A helical surface rich in leucine, isoleucine and alanine offers a binder few hydrogen-bonding partners, so nonpolar side chains have to meet it by shape while polar ones deal with the charges at its margins. That was the problem posed by this target, an EscE/YscE/SsaE family type III secretion system needle protein co-chaperone from Pseudoalteromonas. The binder was a 121-residue nanobody, numbered here sequentially along the chain. All structures and binding effects below were estimated by computation, and experiments would be needed to confirm them.

Target sequence: MTVIDKITNQEQNTLLQNHLEQLKSGFNNDLNNGLAPQQYKETQAWIKAIDAAIKIIKSPKLQVLNP

Starting nanobody: QVQLVESGGGLVQAGGSLRLSCAASGFTISRAITWWYRQAPGKEREWVAAIISPRGSIWYADSVKGRFTISRDNAKNTVYLQMNSLKPEDTAVYYCNVLVVTDSGDDDNYWGQGTQVTVSA

Predicted complex (target, then binder):
């Protein structure tokens, strides 16, 4: 594995993170526009899952083989 | 108990196609964030495609965009990766990875055992 391969992988992870941030922003807009109680709870769960996904993508552990 | 089982890998000539399956049990695949990852020998594991149920969000890594298609069959609780125009560079073990969405906020990340894809020149 070369330094160039690692940099390219990090760039692709950043693109995925940007996609996830954009999706999260859409969910936050839904919360701000008012939701029924069950929809509000579900939307919050998805936001938390997206935040968790971003943390996994940014982890050095994800860039090292560790199944 | 959460389980992920990948299948559909194999040996194929360059230019060929394969369809990978990730069959899920123990949770509803529509309430999860699902990725396909791959790892070639001596390389870091890299994401390939992602599917997130709300809003039908689907994303691809640049290296596979236009060649691979991720999809989901909720009735079979299965996520697929259709791989077309395969190249020797696509040779890798392919893994599905899920982050299960829970109401408790303790979201769990699970990996399958992987399926080998080998693309010969």
């Amino acid at each position: 594995m070369t330094v160039i391969d690692k940099i390219t992988n990090q760039e692709q992870n950043t693109l995925l993170q940007n996609h996830l941030e954009q999706l999260k922003s859409g969910f936050n807009n839904d919360l701000n526009n008012g939701l029924a109680p069950q929809q509000y709870k579900e939307t919050q769960a998805w936001i938390k899952a997206i935040d968790a996904a971003i943390k996994i993508i940014k982890s050095p552990k994800l860039q090292v083989l560790n199944p | 108990q959460v389980q992920l089982v990948e299948s559909g890998g194999g040996l194929v000539q360059a230019g060929g196609s394969l369809r990978l399956s990730c069959a899920a049990s123990g949770f509803t695949i529509s309430r999860a964030i699902t990725w396909w990852y791959r790892q070639a020998p001596g390389k870091e594991r890299e994401w390939v495609a992602a599917i997130i149920s709300p809003r039908g969000s689907i994303w691809y890594a640049d290296s596979v965009k236009g060649r691979f298609t991720i999809s989901r069959d909720n009735a079979k609780n299965t996520v697929y990766l259709q791989m077309n125009s395969l190249k020797p560079e696509d040779t890798a073990v392919y893994y599905c990875n899920v982050l299960v969405v829970t109401d408790s906020g303790d979201d769990d990340n699970y990996w399958g055992q992987g399926t080998q894809v080998t693309v010969s020149a």

In the starting model, the nanobody's CDRs covered the target helix running from Glu42 to Ile57 and the neighbouring stretch from Leu16 to Asp30, while its framework reached the target's Met1, Asn9 and Gln12. In each round, a script made a few swaps in the running best, and the variant was compared with that design.

Round 1 tried S30R and R31D in CDR1, and the predicted effect was negative. The nanobody's Arg31 had formed a salt bridge with the target's Glu42, whereas Ser30 only grazed the target's Trp46. The variant could not be placed reliably. Putting one carboxylate opposite another was a plausible cause, and the neighbouring arginine evidently did not make up for it.

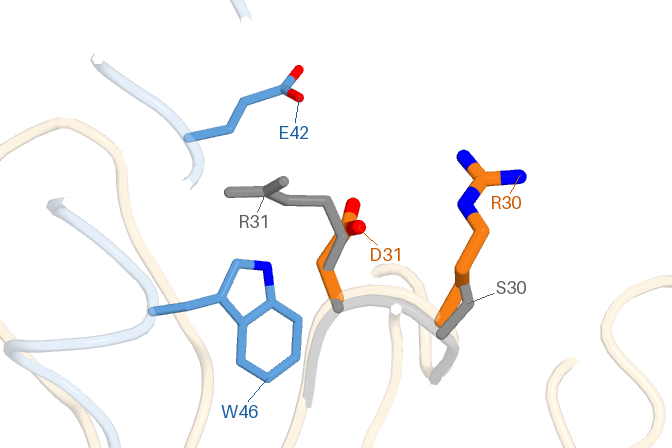
R31D and S30R near the target's Glu42 and Trp46, with old side chains in gray, new ones in orange and target residues in blue. These views use one predicted model apiece and draw its polar contacts as dashes; the description keeps to bonds found in a majority of the models.

Round 2 combined R55I, L99W and D103A, which were predicted to be strongly deleterious. In CDR2, Arg55 had paired with the target's Asp30 and hydrogen-bonded to its Gly26 backbone, neither of which an isoleucine side chain can do. In CDR3, Leu99 had lain against the target's Ala49, Ala52, Ala53 and Ile56, where tryptophan may have been too bulky. Asp103 had no lasting partner. No dependable binding mode emerged.

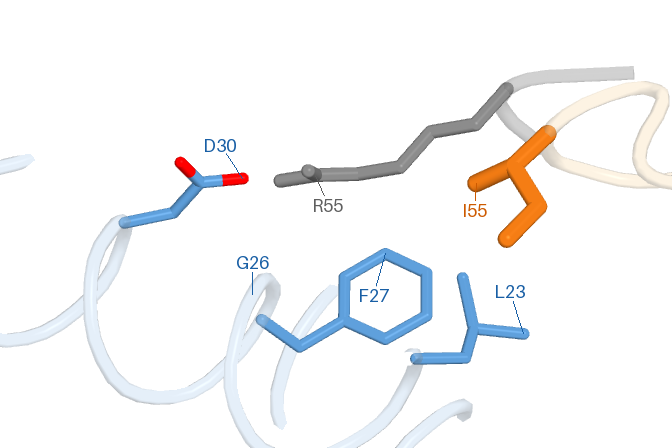
R55I, with the variant overlaid on the earlier design's pose, beside the target's Gly26, Phe27 and Asp30.

With I52L, P54L and N109S in round 3, the modelled interface deteriorated. The new CDR2 leucines kept the same target partners, Leu23 and Trp46 for position 52 and Phe27 and Trp46 for position 54. Ser109, however, scarcely reached the target's Ile56, which the longer asparagine had rested against, and framework Glu44 no longer lay on the target's Met1.

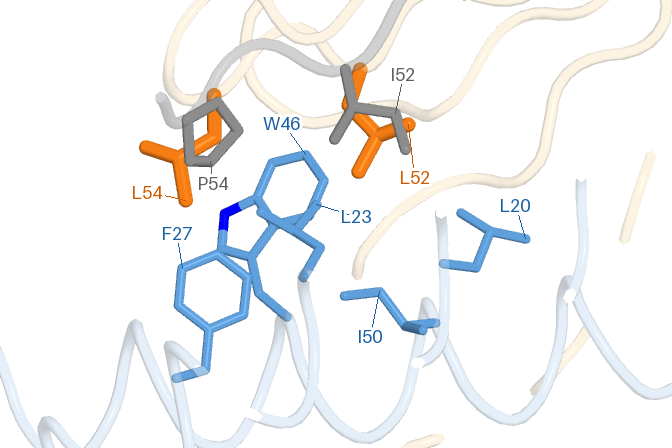
I52L and P54L among the target's Leu23, Phe27 and Trp46.

Round 4 paired I33V with D103P, for a strongly negative predicted effect. Ile33 in CDR1 had sat on the target's Ala49 and Ile50, and valine offered less nonpolar surface to cover them. Proline may also have constrained CDR3. With the variant's placement uncertain, neither explanation could be checked, and the starting design remained the running best.

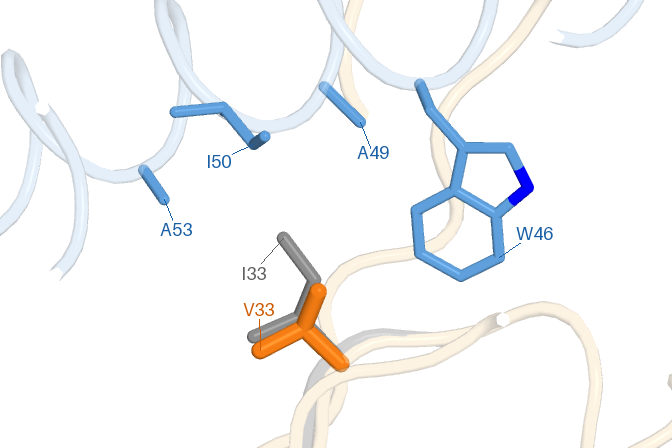
I33V, with the variant overlaid on the earlier design's pose, facing the target's Trp46, Ala49, Ile50 and Ala53.

In round 5, A32S and P54R were predicted to be beneficial. Arg54 kept proline's contacts with the target's Phe27 and Trp46 and added a hydrogen bond to its Thr43. Arginine can do both jobs because its polar tip sits on a long nonpolar stem. Position 32 still only brushed the target, while the nanobody's Ile33 and Trp35 picked up the target's Ala53 and Ile56, respectively. Both swaps were carried forward.

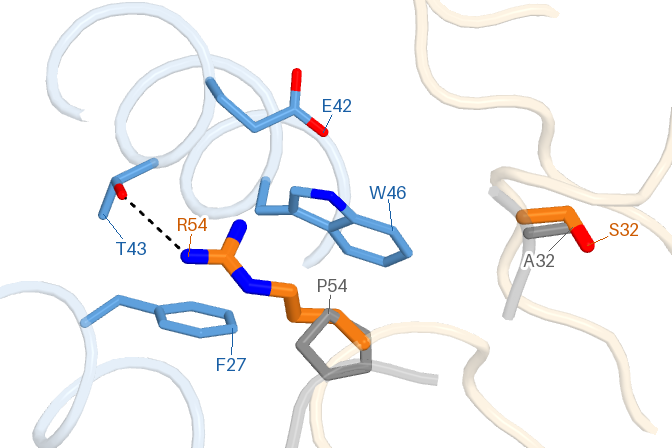
P54R and A32S near the target's Phe27, Thr43 and Trp46.

Round 6 introduced V101R and G105N into CDR3, and the modelled interface deteriorated sharply. Val101 had occupied a nonpolar patch formed by the target's Ala45, Trp46 and Ala49, while Gly105 had minimal contact with its Lys48. The variant found no convincing position. A charged group may have been hard to accommodate on that patch, or the loop may have needed glycine's flexibility.

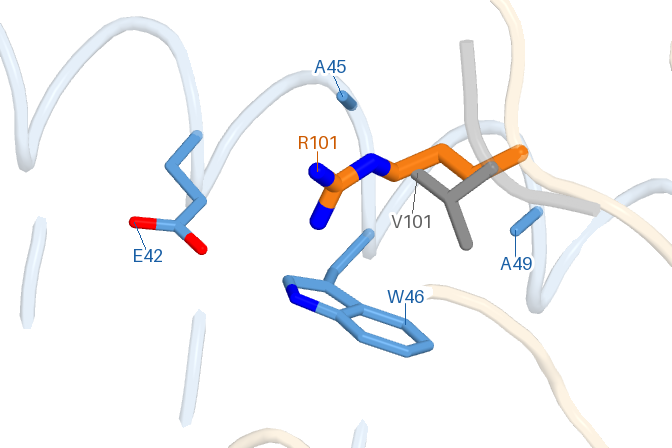
V101R beside the target's Glu42, Ala45, Trp46 and Ala49.

The predicted effect of D103T and D107Q in round 7 was positive. Asp103 had come close to the target's like-charged Glu42, and threonine removed that presumed repulsion without making a regular contact. Asp107 had touched the target's Ala49 and hydrogen-bonded to its backbone. Glutamine gave up the bond but spread across the target's Lys48, Ala49 and Ala52. Although the nanobody's Val101 slipped off Ala49, this became the running best.

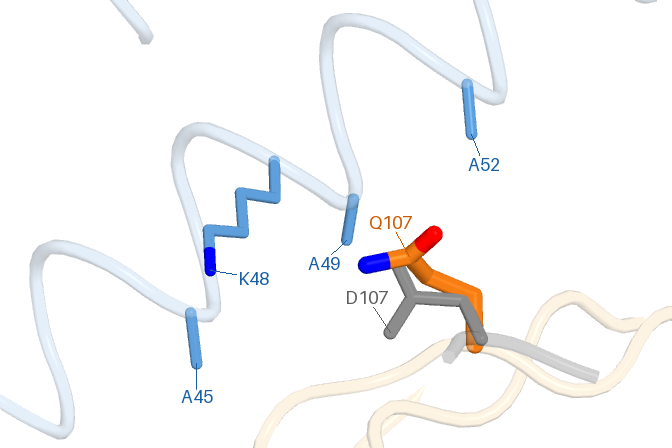
D107Q against the target's Lys48, Ala49 and Ala52.

Round 8 made the swaps I33V and V101G, which were predicted to be highly deleterious. By then Ile33 touched the target's Trp46, Ala49, Ile50 and Ala53, and Val101 its Ala45 and Trp46. Both swaps took carbon away from the same helix face, probably leaving it poorly covered, and the model gave no trustworthy arrangement of the complex.

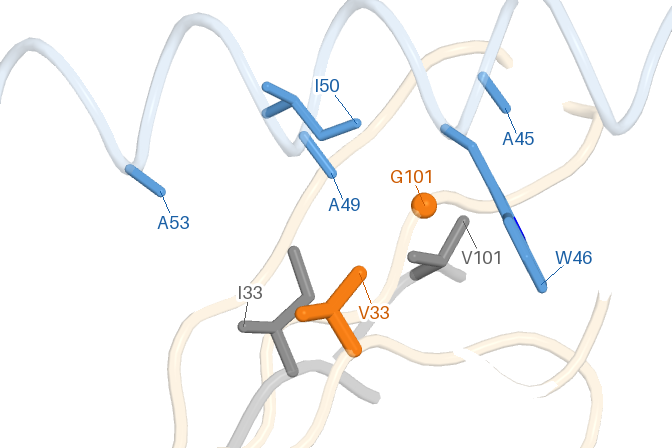
I33V and V101G over the target's Ala45, Trp46, Ala49, Ile50 and Ala53.

Round 9 brought together W35L, G56N and V101L, and the modelled interface improved. Leu101 covered the target's Ala45 and Trp46 and regained Ala49, consistent with its longer reach. Position 35 traded the target's Ala53 and Ile56 for Leu16 and Ile57, and Asn56 in CDR2 had no consistent partner. The gain came even though the nanobody's Leu99 left Ala49 and its Arg45 lost hydrogen bonds to the target backbone at Ile56 and Ser59. All three swaps were kept.

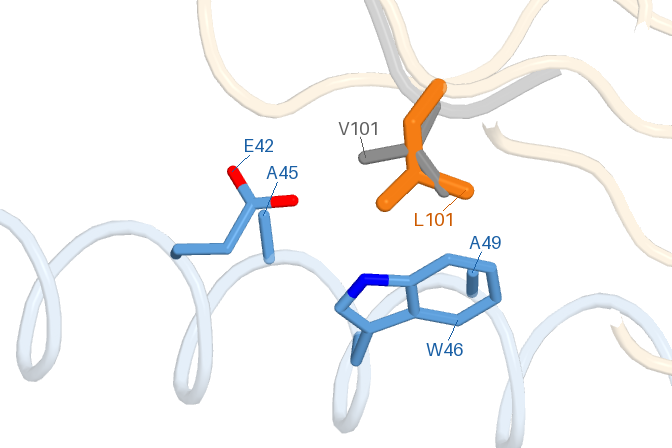
V101L next to the target's Ala45, Trp46 and Ala49.

For L35N and S53T in round 10, the predicted effect was negative. Leu35 had nestled against the target's Leu16 and Ile57, but asparagine only skimmed Leu16, as might be expected of an amide among hydrocarbons. Position 53 remained marginal to the target's Trp46. Framework Trp47 also lost its hydrogen bond to the target's Gln12 backbone and its contact with Asn13.

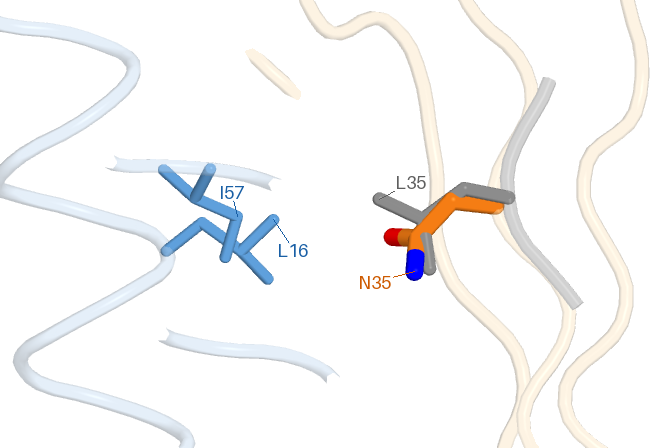
L35N with the target's Leu16 and Ile57.

Round 11 tested I33A with I52Y, and the modelled interface deteriorated severely. Both isoleucines had leaned on the target's Trp46, with Ile52 also reaching its Leu23. The variant's binding mode was left unresolved. Alanine could have opened a gap and tyrosine could have crowded the site, but these effects were not separable.

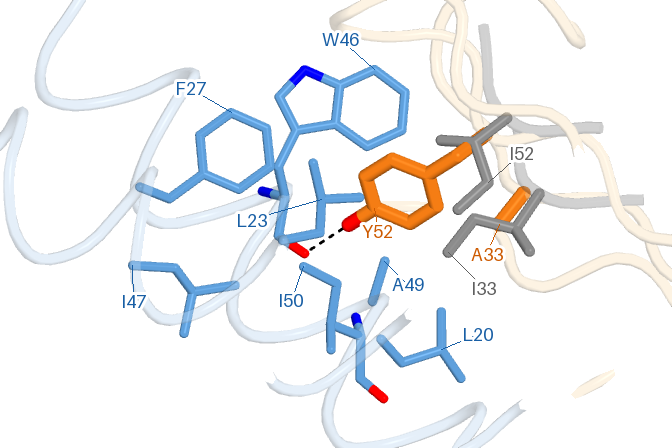
I52Y and I33A among the target's Leu23, Trp46, Ala49 and Ile50.

Round 12's swaps, R31G and A50T, were predicted to be deleterious. Glycine gave up the salt bridge to the target's Glu42, while position 50 stayed at the fringe of its Leu16. The nanobody's Ile33, Leu35 and Trp47 each lost some hold on the target, though its Trp111 gained the target's Leu65. Together with round 1, this suggested that a positive charge at position 31 was useful.

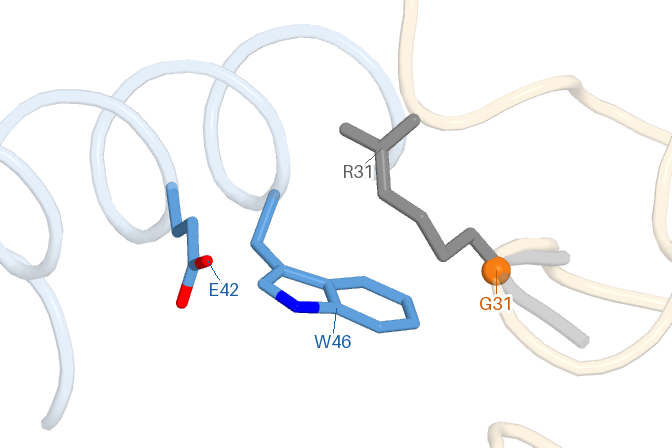
R31G near the target's Glu42 and Trp46.

In round 13, I33L and I52Y had a strongly negative predicted effect. Tyr52 kept the target's Leu23 and Trp46 and added Phe27, but Leu33 made only glancing contacts where isoleucine had fitted closely. The nanobody's Leu35 came off the target's Ile57, and its Trp47 loosened from Gln12 and Asn13. Leucine matches isoleucine in size, so its different branching, or displacement by the tyrosine, may have spoiled the fit.

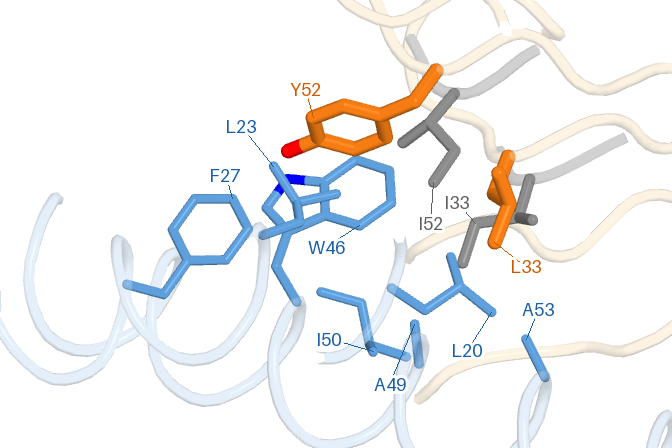
I52Y and I33L among the target's Leu23, Phe27, Trp46, Ile50 and Ala53.

Round 14 applied I33V and L101F, and the modelled interface deteriorated. Val33 was left just touching the target's Trp46, Ile50 and Ala53, and phenylalanine found the same partners as Leu101 had. Elsewhere in CDR3, Asp106 lost its salt bridge to the target's Lys48 and Gln107 left its Ala49, perhaps because the ring shifted the loop.

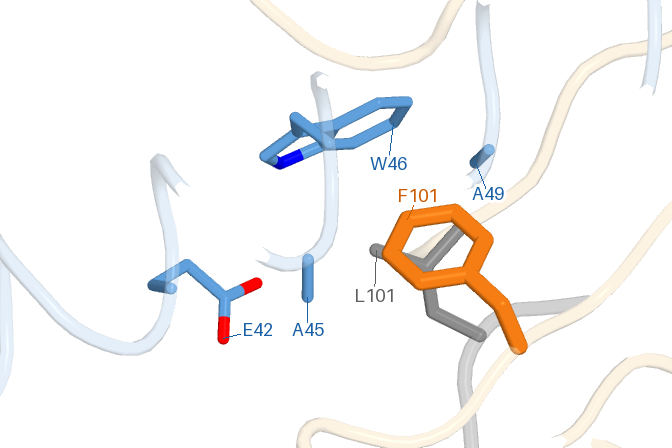
L101F against the target's Ala45, Trp46 and Ala49.

R54L, L101V and D106E, in round 15, were predicted to be deleterious. Leu54 held the target's Phe27 but lost Trp46 and the hydrogen bond to Thr43, and Val101 fell short of the target's Ala49. Glu106 did not reproduce aspartate's salt bridge with the target's Lys48, suggesting that the position of the charge mattered as well as its sign.

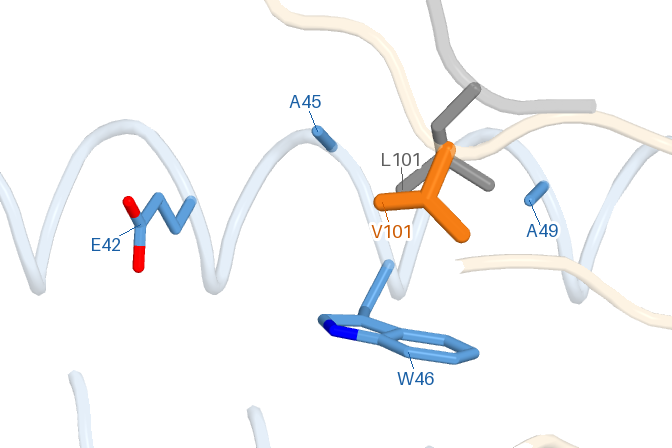
L101V beside the target's Ala45, Trp46 and Ala49.

Round 16 combined S32T, S57P and S104G, with a positive predicted effect. Positions 32 and 57 only brushed the target's Trp46 and Leu23, respectively, before and after, and position 104 had no regular partner. The nanobody's Asn109 regained the target's Ile56, while its Ile52 left Leu23. These contacts did little to explain the gain, which may have come from altered loop shape. The variant became the running best.

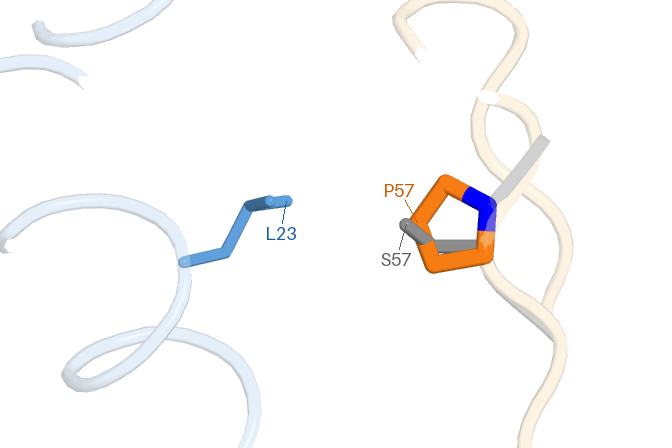
S57P near the target's Leu23.

Round 17 tried L35W, R54P and Q107Y, and the modelled interface deteriorated greatly. Trp35 went back from the target's Ile57 to Ala53 and Ile56, while Pro54 lost Phe27 and Thr43 and hardly met Trp46. Tyr107 covered the target's Lys48, Ala49 and Ala52, where glutamine by then touched only Ala49, and the nanobody's Ile52 regained Leu23. However, its Asp106 lost the salt bridge to Lys48, and its Ile33 and Leu101 lost Ala53 and Ala49, respectively.

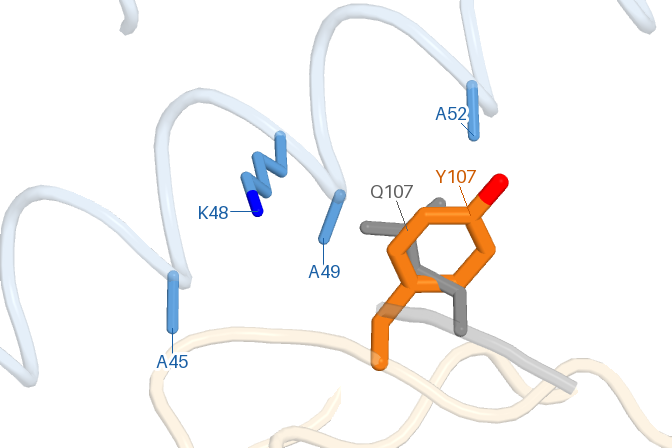
Q107Y against the target's Lys48, Ala49 and Ala52.

The best design overall was the one from round 16, carrying A32T, W35L, P54R, G56N, S57P, V101L, D103T, S104G and D107Q. Its interface was modelled with confidence and was predicted to be far better than the starting one.

Final nanobody: QVQLVESGGGLVQAGGSLRLSCAASGFTISRTITLWYRQAPGKEREWVAAIISRRNPIWYADSVKGRFTISRDNAKNTVYLQMNSLKPEDTAVYYCNVLVLTTGGDQDNYWGQGTQVTVSA

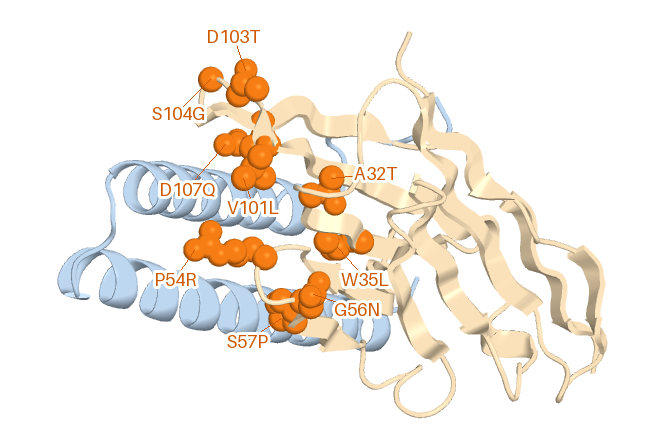
The whole final complex, with the target in pale blue, the nanobody in pale orange and side chains that differ from the start as orange spheres.

Because swaps always came in groups, the preferences at single positions were inferences. The predictions favored medium-sized aliphatic side chains on the target's nonpolar face: isoleucine at nanobody position 33 against Trp46, Ala49, Ile50 and Ala53, isoleucine at 52 against Trp46, and leucines at 35 against Ile57, at 99 against Ala52, Ala53 and Ile56, and at 101 against Ala45, Trp46 and Ala49. The nanobody's Trp47 and Trp59 covered the target helix around Leu16, and its Glu44, Arg45 and Asp62 hydrogen-bonded to the target's Asn9 or Gln12, though none of these was varied.

Around that core, the predictions favored complementary polar groups: the nanobody's Arg31 for the target's Glu42, Arg55 for Asp30, Asp106 for Lys48, and Arg54 lying on Phe27 and Trp46 while bonding to Thr43, with neutral residues at nanobody positions 103 and 107. They argued against acids near the target's Glu42, against trimming or rebranching the nanobody's Ile33, against asparagine at 35 or arginine or glycine at 101, and against aromatic rings at 35, 52, 99, 101 or 107, even where a ring touched more of the target.